# Fitting a minibinder to a ribonuclease P protein

The protein component of ribonuclease P, here from Xanthomonadales, presents a chemically mixed site. Arginines crowd around exposed leucines, phenylalanines and a few acidic side chains. A 65-residue minibinder has to cover the greasy parts without stranding the charged ones.

Target sequence: MAPATFPRAARLLTPRDFARLRNASRRIGTRHLTAEVAVRDTGGARLGLAVSRRVSKSAVHRNRIKRIARDSFRRHRGTLPAVDILVIARGSADHEDNPSLHAEFVRLWQRIAALNAADATGTMRD

Starting binder: QEPIDFEKLARALLLFIWEEVGEKGIKKEFEKELKFLKENFLSKEEAKELEKKFYELYESVEFIQ

Folding the sequences together gives this model.
């Protein structure tokens, strides 16, 4: 792209946005998972899933967690509001069997489904 | 003031950027925002730590339809 210009809107963060991000508490935790949730205006729920090498050095183990998460998300996506969800597996997730991990993902989706825009953005939890 | 928790900040920032620009724009937009943060809010050392934590997270994320 030449000449390449990015208009003033190309930068997203204001100083106010940065302060909110440092202090944001839009977090839902379970024993083995952390979820960061952002409300969207439209569209179905979207999932970003982070299972890092800190969870397990074994790609097989990480892929197991990911497969359970994907299958569970697809089954429950229709119950979720318009949100972006970043799920981060804790190291302890690698120690759980398949039924327990599945149940934990179900609990996570249920908590997210109970949210609305007001609850997600500024309720008593702040 | 508490020390900056760079893992928490990286998570919040990734979510914010992803929500605003979508999956394909994340890396490009993060680089722009990191420059802004370094110029306005973060020391060189803090920016380096944020960058490290952000890319460790971003490289581990699978975005699911």
């Amino acid at each position: 792209m030449a000449p390449a210009t990015f208009p003033r809107a190309a930068r997203l963060l204001t100083p106010r946005d940065f302060a909110r991000l440092r202090n944001a508490s839009r977090r839902i935790g379970t024993r083995h998972l952390t979820a960061e949730v952002a409300v969207r205006d439209t569209g179905g729920a979207r999932l970003g899933l982070a299972v890092s090498r800190r969870v397990s050095k074994s790609a097989v183990h990480r892929n197991r967690i990911k497969r359970i998460a994907r299958d569970s998300f697809r089954r429950h996506r229709g119950t979720l509001p318009a949100v972006d969800i970043l799920v981060i597996a804790r190291g302890s997730a690698d120690h759980e069997d398949n039924p327990s991990l599945h149940a934990e993902f179900v609990r996570l989706w249920q908590r997210i489904a109970a949210l609305n825009a007001a609850d997600a953005t500024g309720t008593m939890r702040d | 003031q508490e020390p900056i928790d760079f893992e928490k900040l990286a998570r919040a920032l990734l979510l914010f950027i992803w929500e605003e620009v979508g999956e394909k724009g994340i890396k490009k937009e993060f680089e722009k925002e990191l420059k802004f943060l370094k110029e306005n809010f973060l020391s060189k050392e803090e920016a380096k730590e944020l960058e490290k934590k952000f890319y460790e997270l971003y490289e581990s994320v699978e975005f699911i339809q």

All structures and binding effects here are computed, not measured. Each mutant is built on the baseline, the best design so far, and compared with it.

## Mutant 1

The swaps are R to Q at position 11, E to K at 19 and V to T at 61. This mutant is predicted to bind more strongly and becomes the baseline.

On the binder's first helix, Q11 keeps its predecessor's packing against target E36 and I88 and adds a hydrogen bond to target R27. K19 only grazes the target, while T61, on the binder's strand, retains just target G48. Binder S60 gains a backbone hydrogen bond to target V51. The new bonds may help, but no swap is isolated.

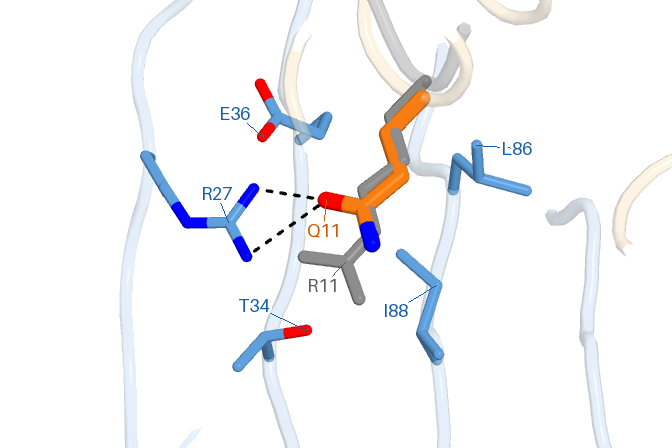
R to Q at position 11 near target R27, E36 and I88, with the old side chain gray, the new one orange and target residues blue. These views use one predicted model apiece and draw its polar contacts as dashes; the text goes by what most predictions agree on, which may be fewer bonds.

## Mutant 2

I goes to E at position 4, F to W at 16 and E to D at 20. Predicted affinity stays level, and the baseline stands.

Loop position 4 has no steady contact either way. W16 keeps target L21 and exchanges L12 for S25 and A38. D20 leaves target L12 for a salt bridge with target R8. These trades may simply cancel.

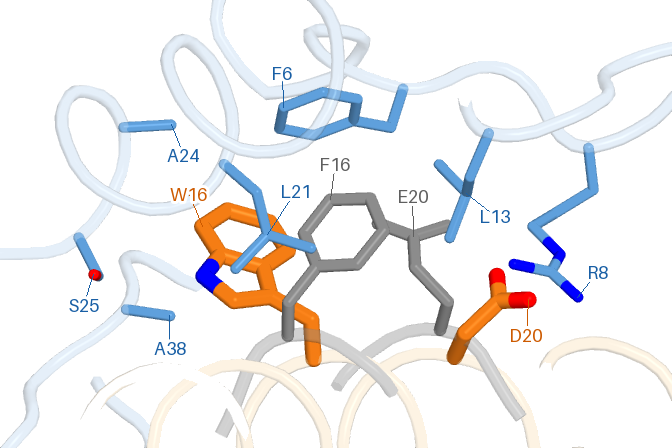
F to W at position 16 and E to D at 20, with target R8, L21, S25 and A38.

## Mutant 3

This mutant carries L to N at position 15, F to A at 16 and L to Y at 57. Against the baseline, computed affinity is far lower.

Binder L15 lies across target strand residues E36, V37, A38 and D84. N15 hydrogen-bonds to the E36 backbone and touches L86 but loses the rest. A16 hardly reaches target L12 and L21. Lost nonpolar packing plausibly outweighs Y57's new hydrogen bond to target R54.

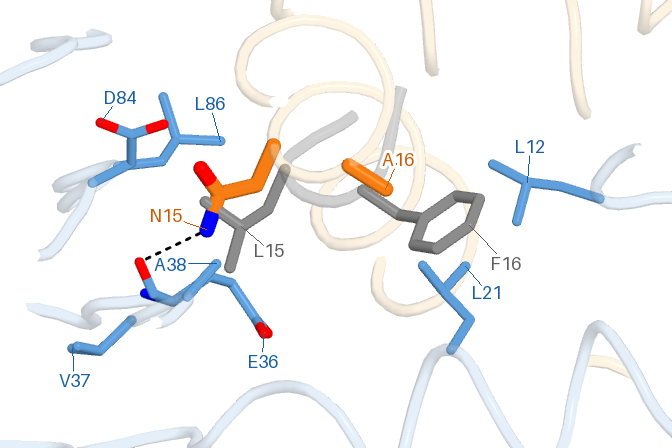
L to N at position 15 and F to A at 16, with target L21, E36 and A38.

## Mutant 4

With E to Y at position 20 and L to K at 37, the binder is expected to bind about as strongly as the baseline, which stays.

Y20 moves from target L12 to F6, P7 and A10. On the second helix, K37 gives up target F18 and hydrogen-bonds to the target L12 backbone. This edge of the interface seems to accept different arrangements.

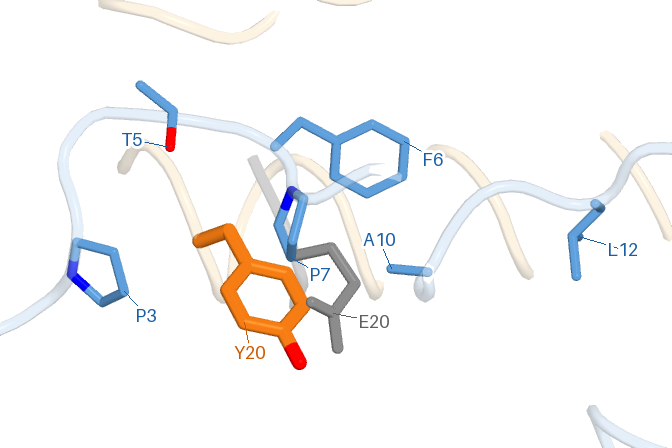
E to Y at position 20, with target F6, P7, A10 and L12.

## Mutant 5

The swaps are K to R at position 8 and A to N at 12. Predicted affinity rises, making this the baseline.

Binder R8 still sits by the like-charged target R27, but now forms a salt bridge with target E36. N12 keeps alanine's contact with target L21 and adds hydrogen bonds to target S25 and E36. Both supply partners for polar groups, so either could account for the gain.

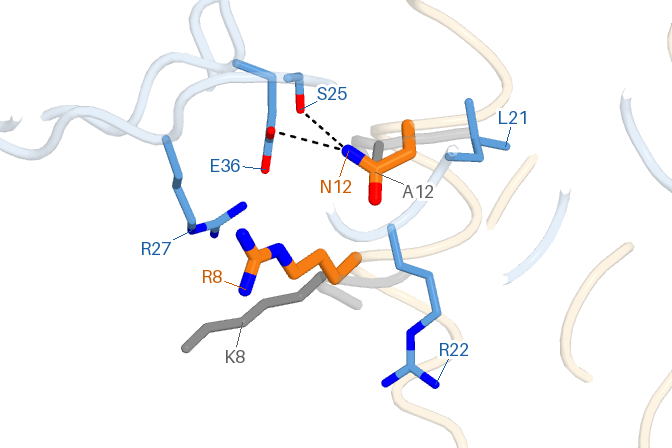
K to R at position 8 and A to N at 12, with target L21, S25, R27 and E36.

## Mutant 6

R goes to N at position 8 and T to M at 61. Modelled affinity is lower, so neither swap is kept.

The shorter N8 loses target E36 and R27, bonding to the target A24 backbone instead. M61 exchanges target L49 for L86. Losing E36 may matter, though the bulkier methionine could also be responsible.

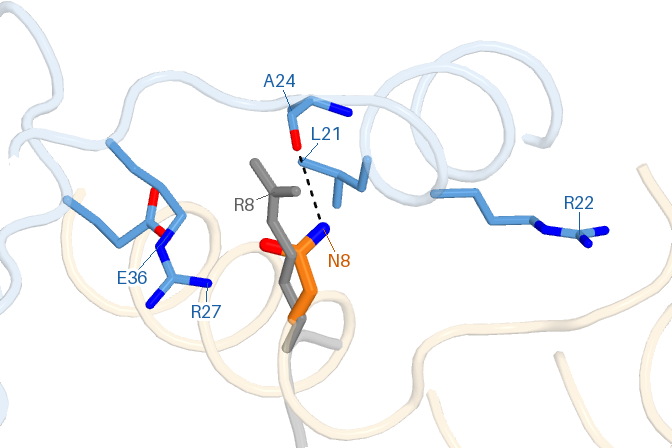
R to N at position 8, with target A24, R27 and E36.

## Mutant 7

With D to L at position 5 and S to N at 60, the mutant is predicted to bind less strongly and is dropped.

Position 5 makes no lasting target contact before or after. At the end of the third helix, N60 keeps serine's backbone bond to target V51 and its packing against S52. The contacts do not explain the loss.

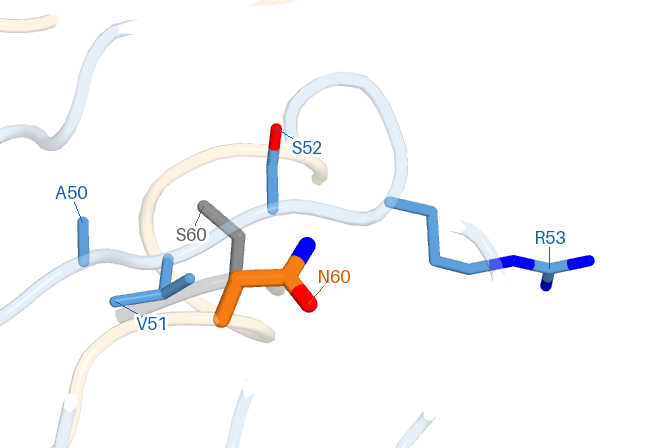
S to N at position 60, with target V51 and S52.

## Mutant 8

The swaps are E to D at position 20, E to P at 29 and E to W at 62. Expected affinity holds level, leaving the baseline in place.

Neither D20 nor P29 engages the target. W62 loses the salt bridge to target R70 but rests against K66 and preserves the backbone bond to target L49. The salt bridge therefore looks replaceable.

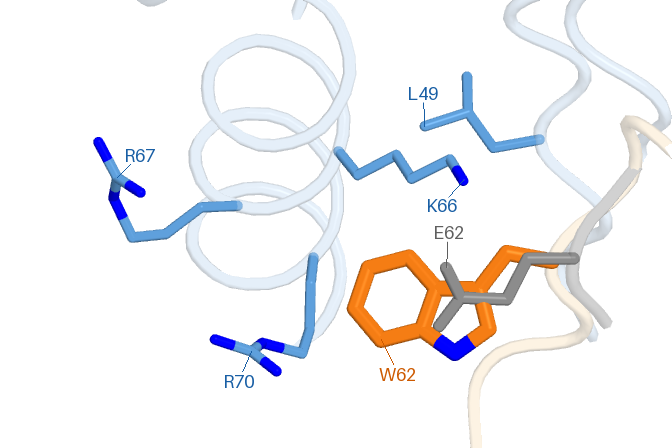
E to W at position 62, with target L49, K66 and R70.

## Mutant 9

This mutant has E to K at position 2, R to H at 8 and E to K at 29. Computed affinity is similar, and the baseline stays.

Both lysines make little or no contact. H8 replaces arginine's salt bridge with hydrogen bonds to target E36 and R27, suggesting that reaching these residues matters more than carrying a charge.

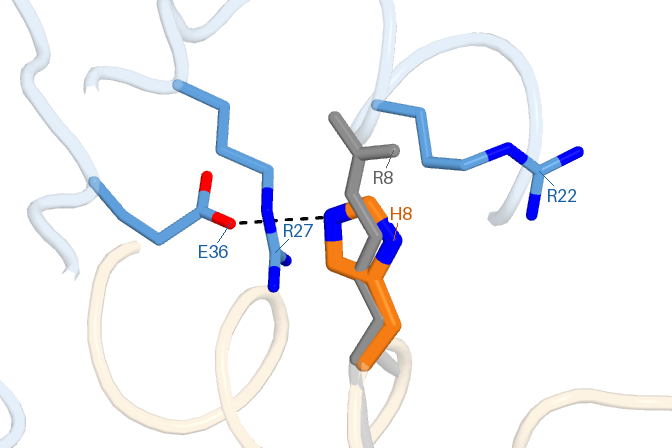
R to H at position 8, with target R22, R27 and E36.

## Mutant 10

L goes to F at position 9, L to M at 15 and K to L at 19. The mutant is expected to bind far less strongly and is set aside.

F9 extends from target F18 to L21 and R22, M15 adds target I85 and L86, and L19 settles against target R40. Binder Q11 loses its bond to target R27, and F16 leaves target A24 and S25. The contacts offer no clear cause for so large a fall, though the new side chains may fit less well despite touching more.

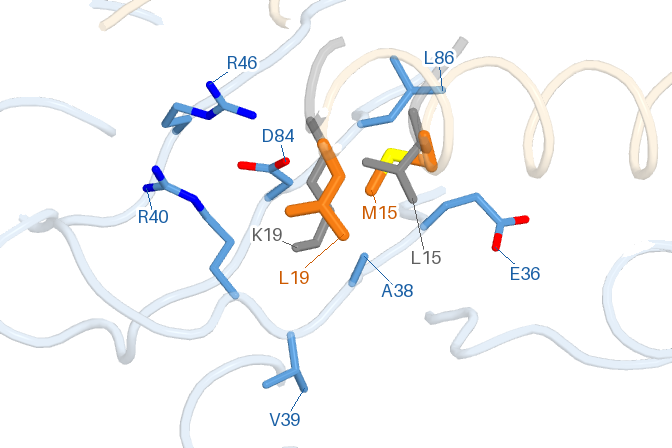
L to M at position 15 and K to L at 19, with target E36, A38, R40 and L86.

## Mutant 11

With L to I at position 9, F to M at 16 and F to Y at 41, predicted affinity stays level and the baseline holds.

I9 covers target F18 as leucine does. On the second helix, Y41 keeps target T14 and trades P15 for L13. M16 gives up most of phenylalanine's packing around target L21, apparently at little cost.

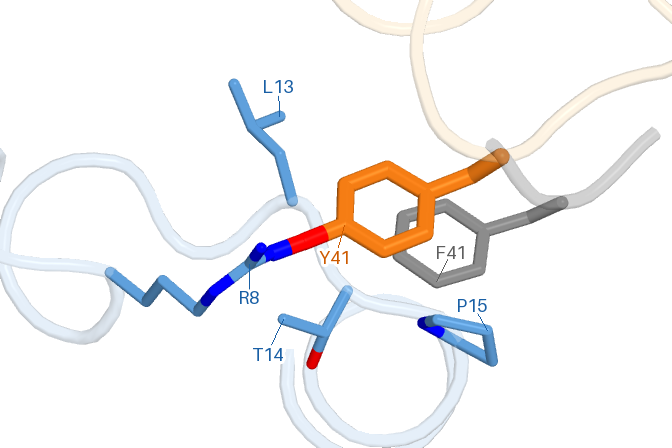
F to Y at position 41, with target L13, T14 and P15.

## Mutant 12

The swaps are F to W at position 16 and W to L at 18. Modelled affinity is lower, and the baseline is retained.

Binder W18 spreads its broad ring over target R46, L47, G48 and D84, whereas leucine only brushes R46 and D84. W16 still contacts target L21 and is tolerated in mutant 2, so the missing ring at 18 is the likelier cause.

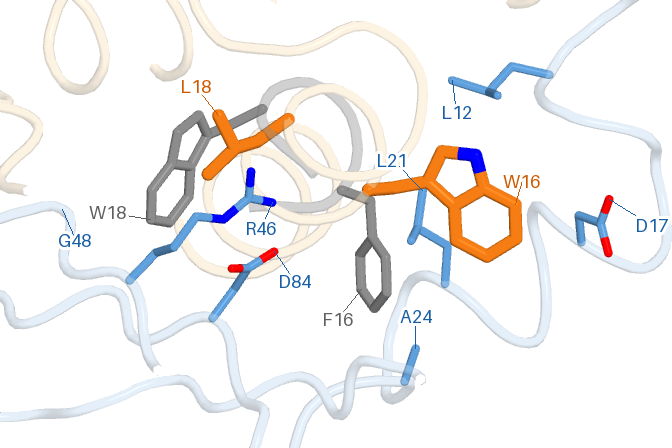
F to W at position 16 and W to L at 18, with target L21, R46, G48 and D84.

## Mutant 13

L goes to V at position 9, F to Y at 16 and E to S at 29. The mutant is predicted to bind about as strongly, so nothing carries forward.

V9 still reaches target F18, Y16 retains only target L21, and S29 has no steady partner. A smaller branched side chain seems sufficient at 9.

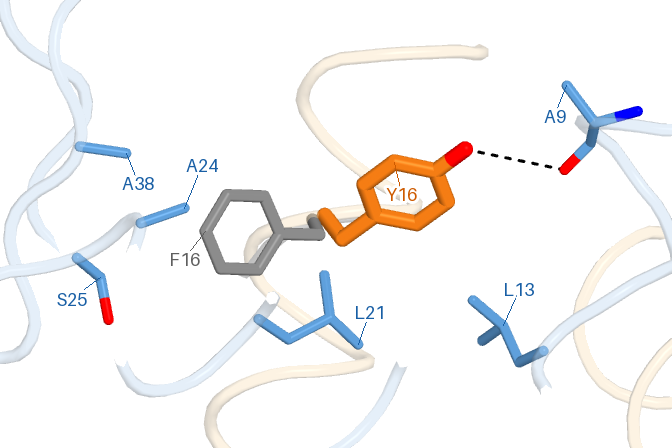
F to Y at position 16, with target L21, A24, S25 and A38.

## Mutant 14

With R to Q at position 8 and E to K at 33, expected affinity stays level, as does the choice of baseline.

Like histidine, Q8 hydrogen-bonds to target R27 and E36, which the shorter asparagine misses. On the second helix, K33 loses contact with target L13 without evident penalty.

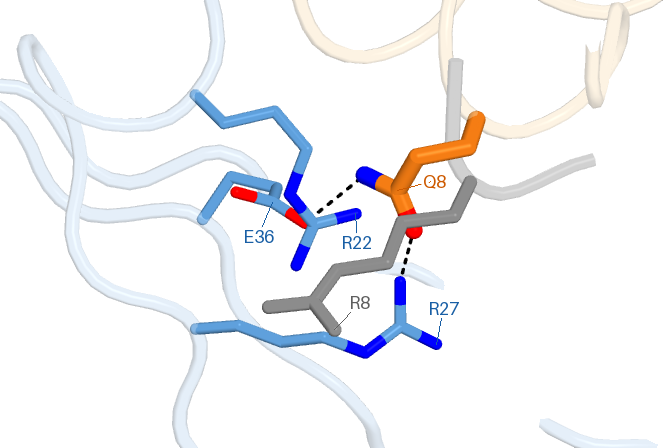
R to Q at position 8, with target R22, R27 and E36.

## Mutant 15

The swaps are F to S at position 16 and E to Y at 29. Computed affinity is similar, and neither is kept.

Y29 finds no partner, and S16 abandons target L21, A24, S25 and A38. That packing thus appears dispensable, which points away from position 16 as the main cause in mutant 3.

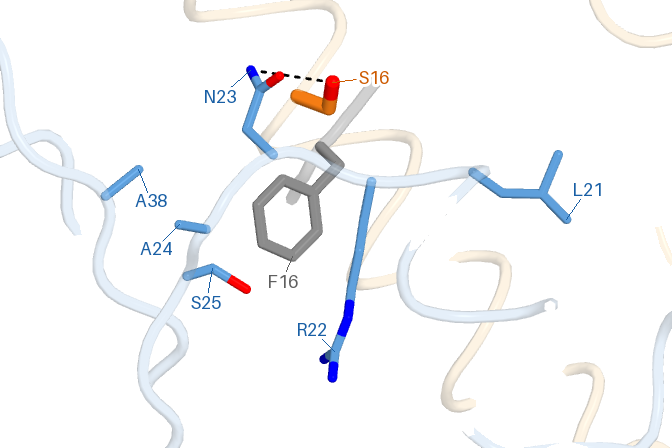
F to S at position 16, with target L21, A24, S25 and A38.

## Mutant 16

With L to I at position 9 and L to E at 15, the mutant is predicted to bind far less strongly and is discarded.

I9 keeps target F18 and is tolerated in mutant 11, implicating position 15. E15 hydrogen-bonds to the target A38 backbone but loses E36 and V37, and it puts a carboxylate beside target D84. Binder R8 also loses its salt bridge. Burying an acid near other acids is probably costly.

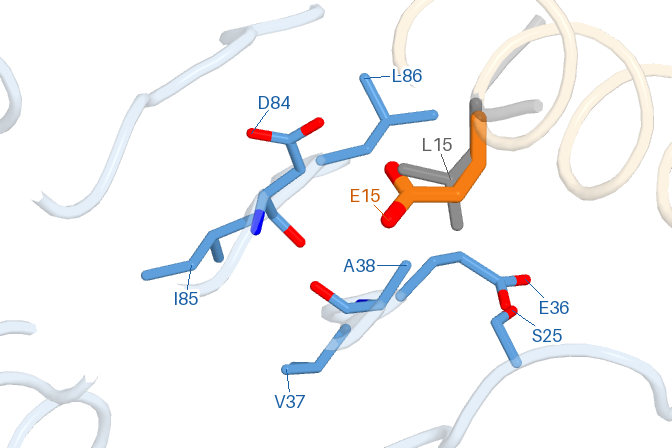
L to E at position 15, with target E36, A38 and D84.

## Mutant 17

Q goes to R at position 11 and Q to E at 65. Predicted affinity rises, and this becomes the baseline.

The restored binder R11 gives up glutamine's bond to target R27 but forms a salt bridge with E36, absent at the start, and packs against L86 and I88. Terminal E65, where glutamine only skims the target, contacts target R46 and bonds through its backbone to R77. Either swap could drive the gain.

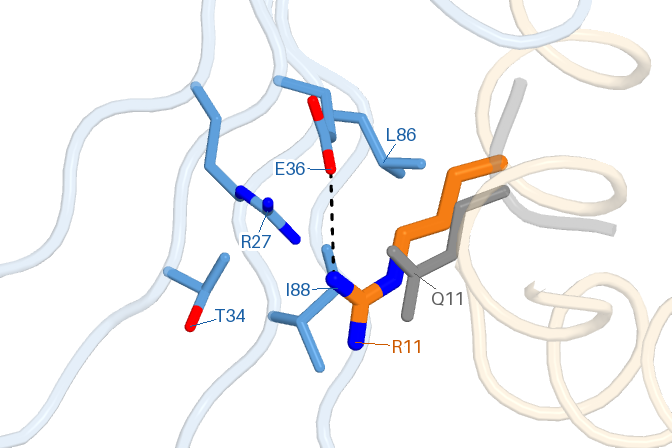
Q to R at position 11, with target R27, E36, L86 and I88.

## Mutant 18

The swaps are E to R at position 2, E to T at 62 and E to K at 65. Modelled affinity is lower, so the baseline stands.

R2 gains a backbone bond to target R22. T62 keeps the bond to target L49 but trades the R70 salt bridge for a hydrogen bond to K66. K65 loses its hold on target R46 and R77. Since mutant 8 does without that salt bridge, lysine among target arginines is a plausible cause, though unproven.

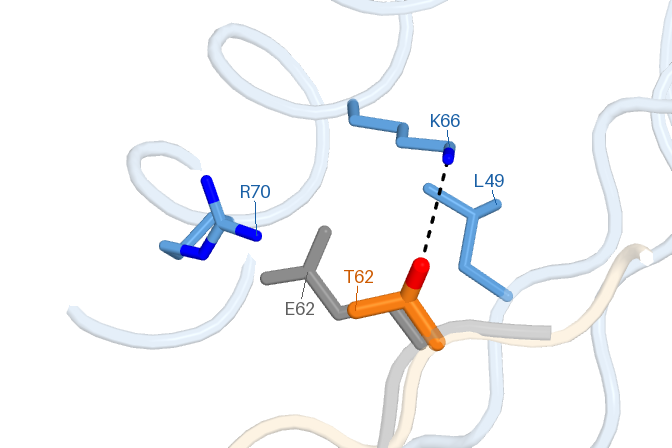
E to T at position 62, with target L49, K66 and R70.

## The final design

Mutant 17 is the best overall and is predicted to bind far more strongly than the start, with a confidently modelled interface. It carries K to R at position 8, A to N at 12, E to K at 19, V to T at 61 and Q to E at 65.

Final binder: QEPIDFERLARNLLLFIWKEVGEKGIKKEFEKELKFLKENFLSKEEAKELEKKFYELYESTEFIE

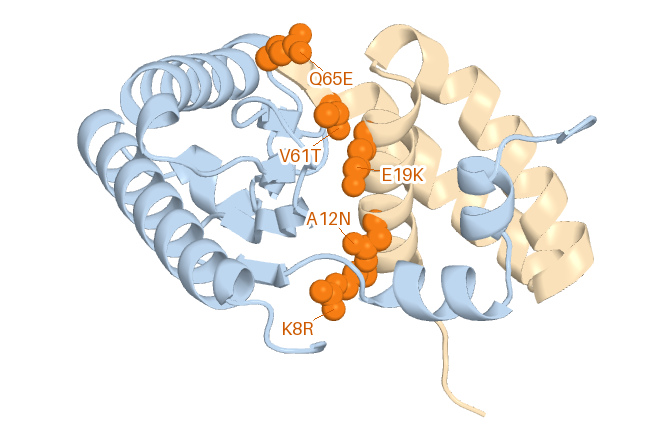
The final complex, with the target pale blue, the binder pale orange and side chains that differ from the start as orange spheres.

## What the target asks of a binder

The predictions favor a first helix anchored on the target's strands by L15 and W18. Every mutant replacing L15, even with methionine, fares far worse, although other swaps always accompany it. Polar side chains complete this face: R, H or Q at 8 to reach target E36, R at 11 to pair with it, and N at 12 to bond with target S25. Binder L9, or I or V in its place, covers target F18.

The binder's strand pairs with target L47 and L49 through the backbone at 64 and 62, with I64 against target F73. The favored design keeps S60 and T61 and ends in an acid near target arginines. Positions 16, 20 and 29 look permissive.

The models argue against replacing L15, especially with an acid, and against shrinking W18. More tentatively, they disfavor a short side chain at 8 and a positive charge at 65.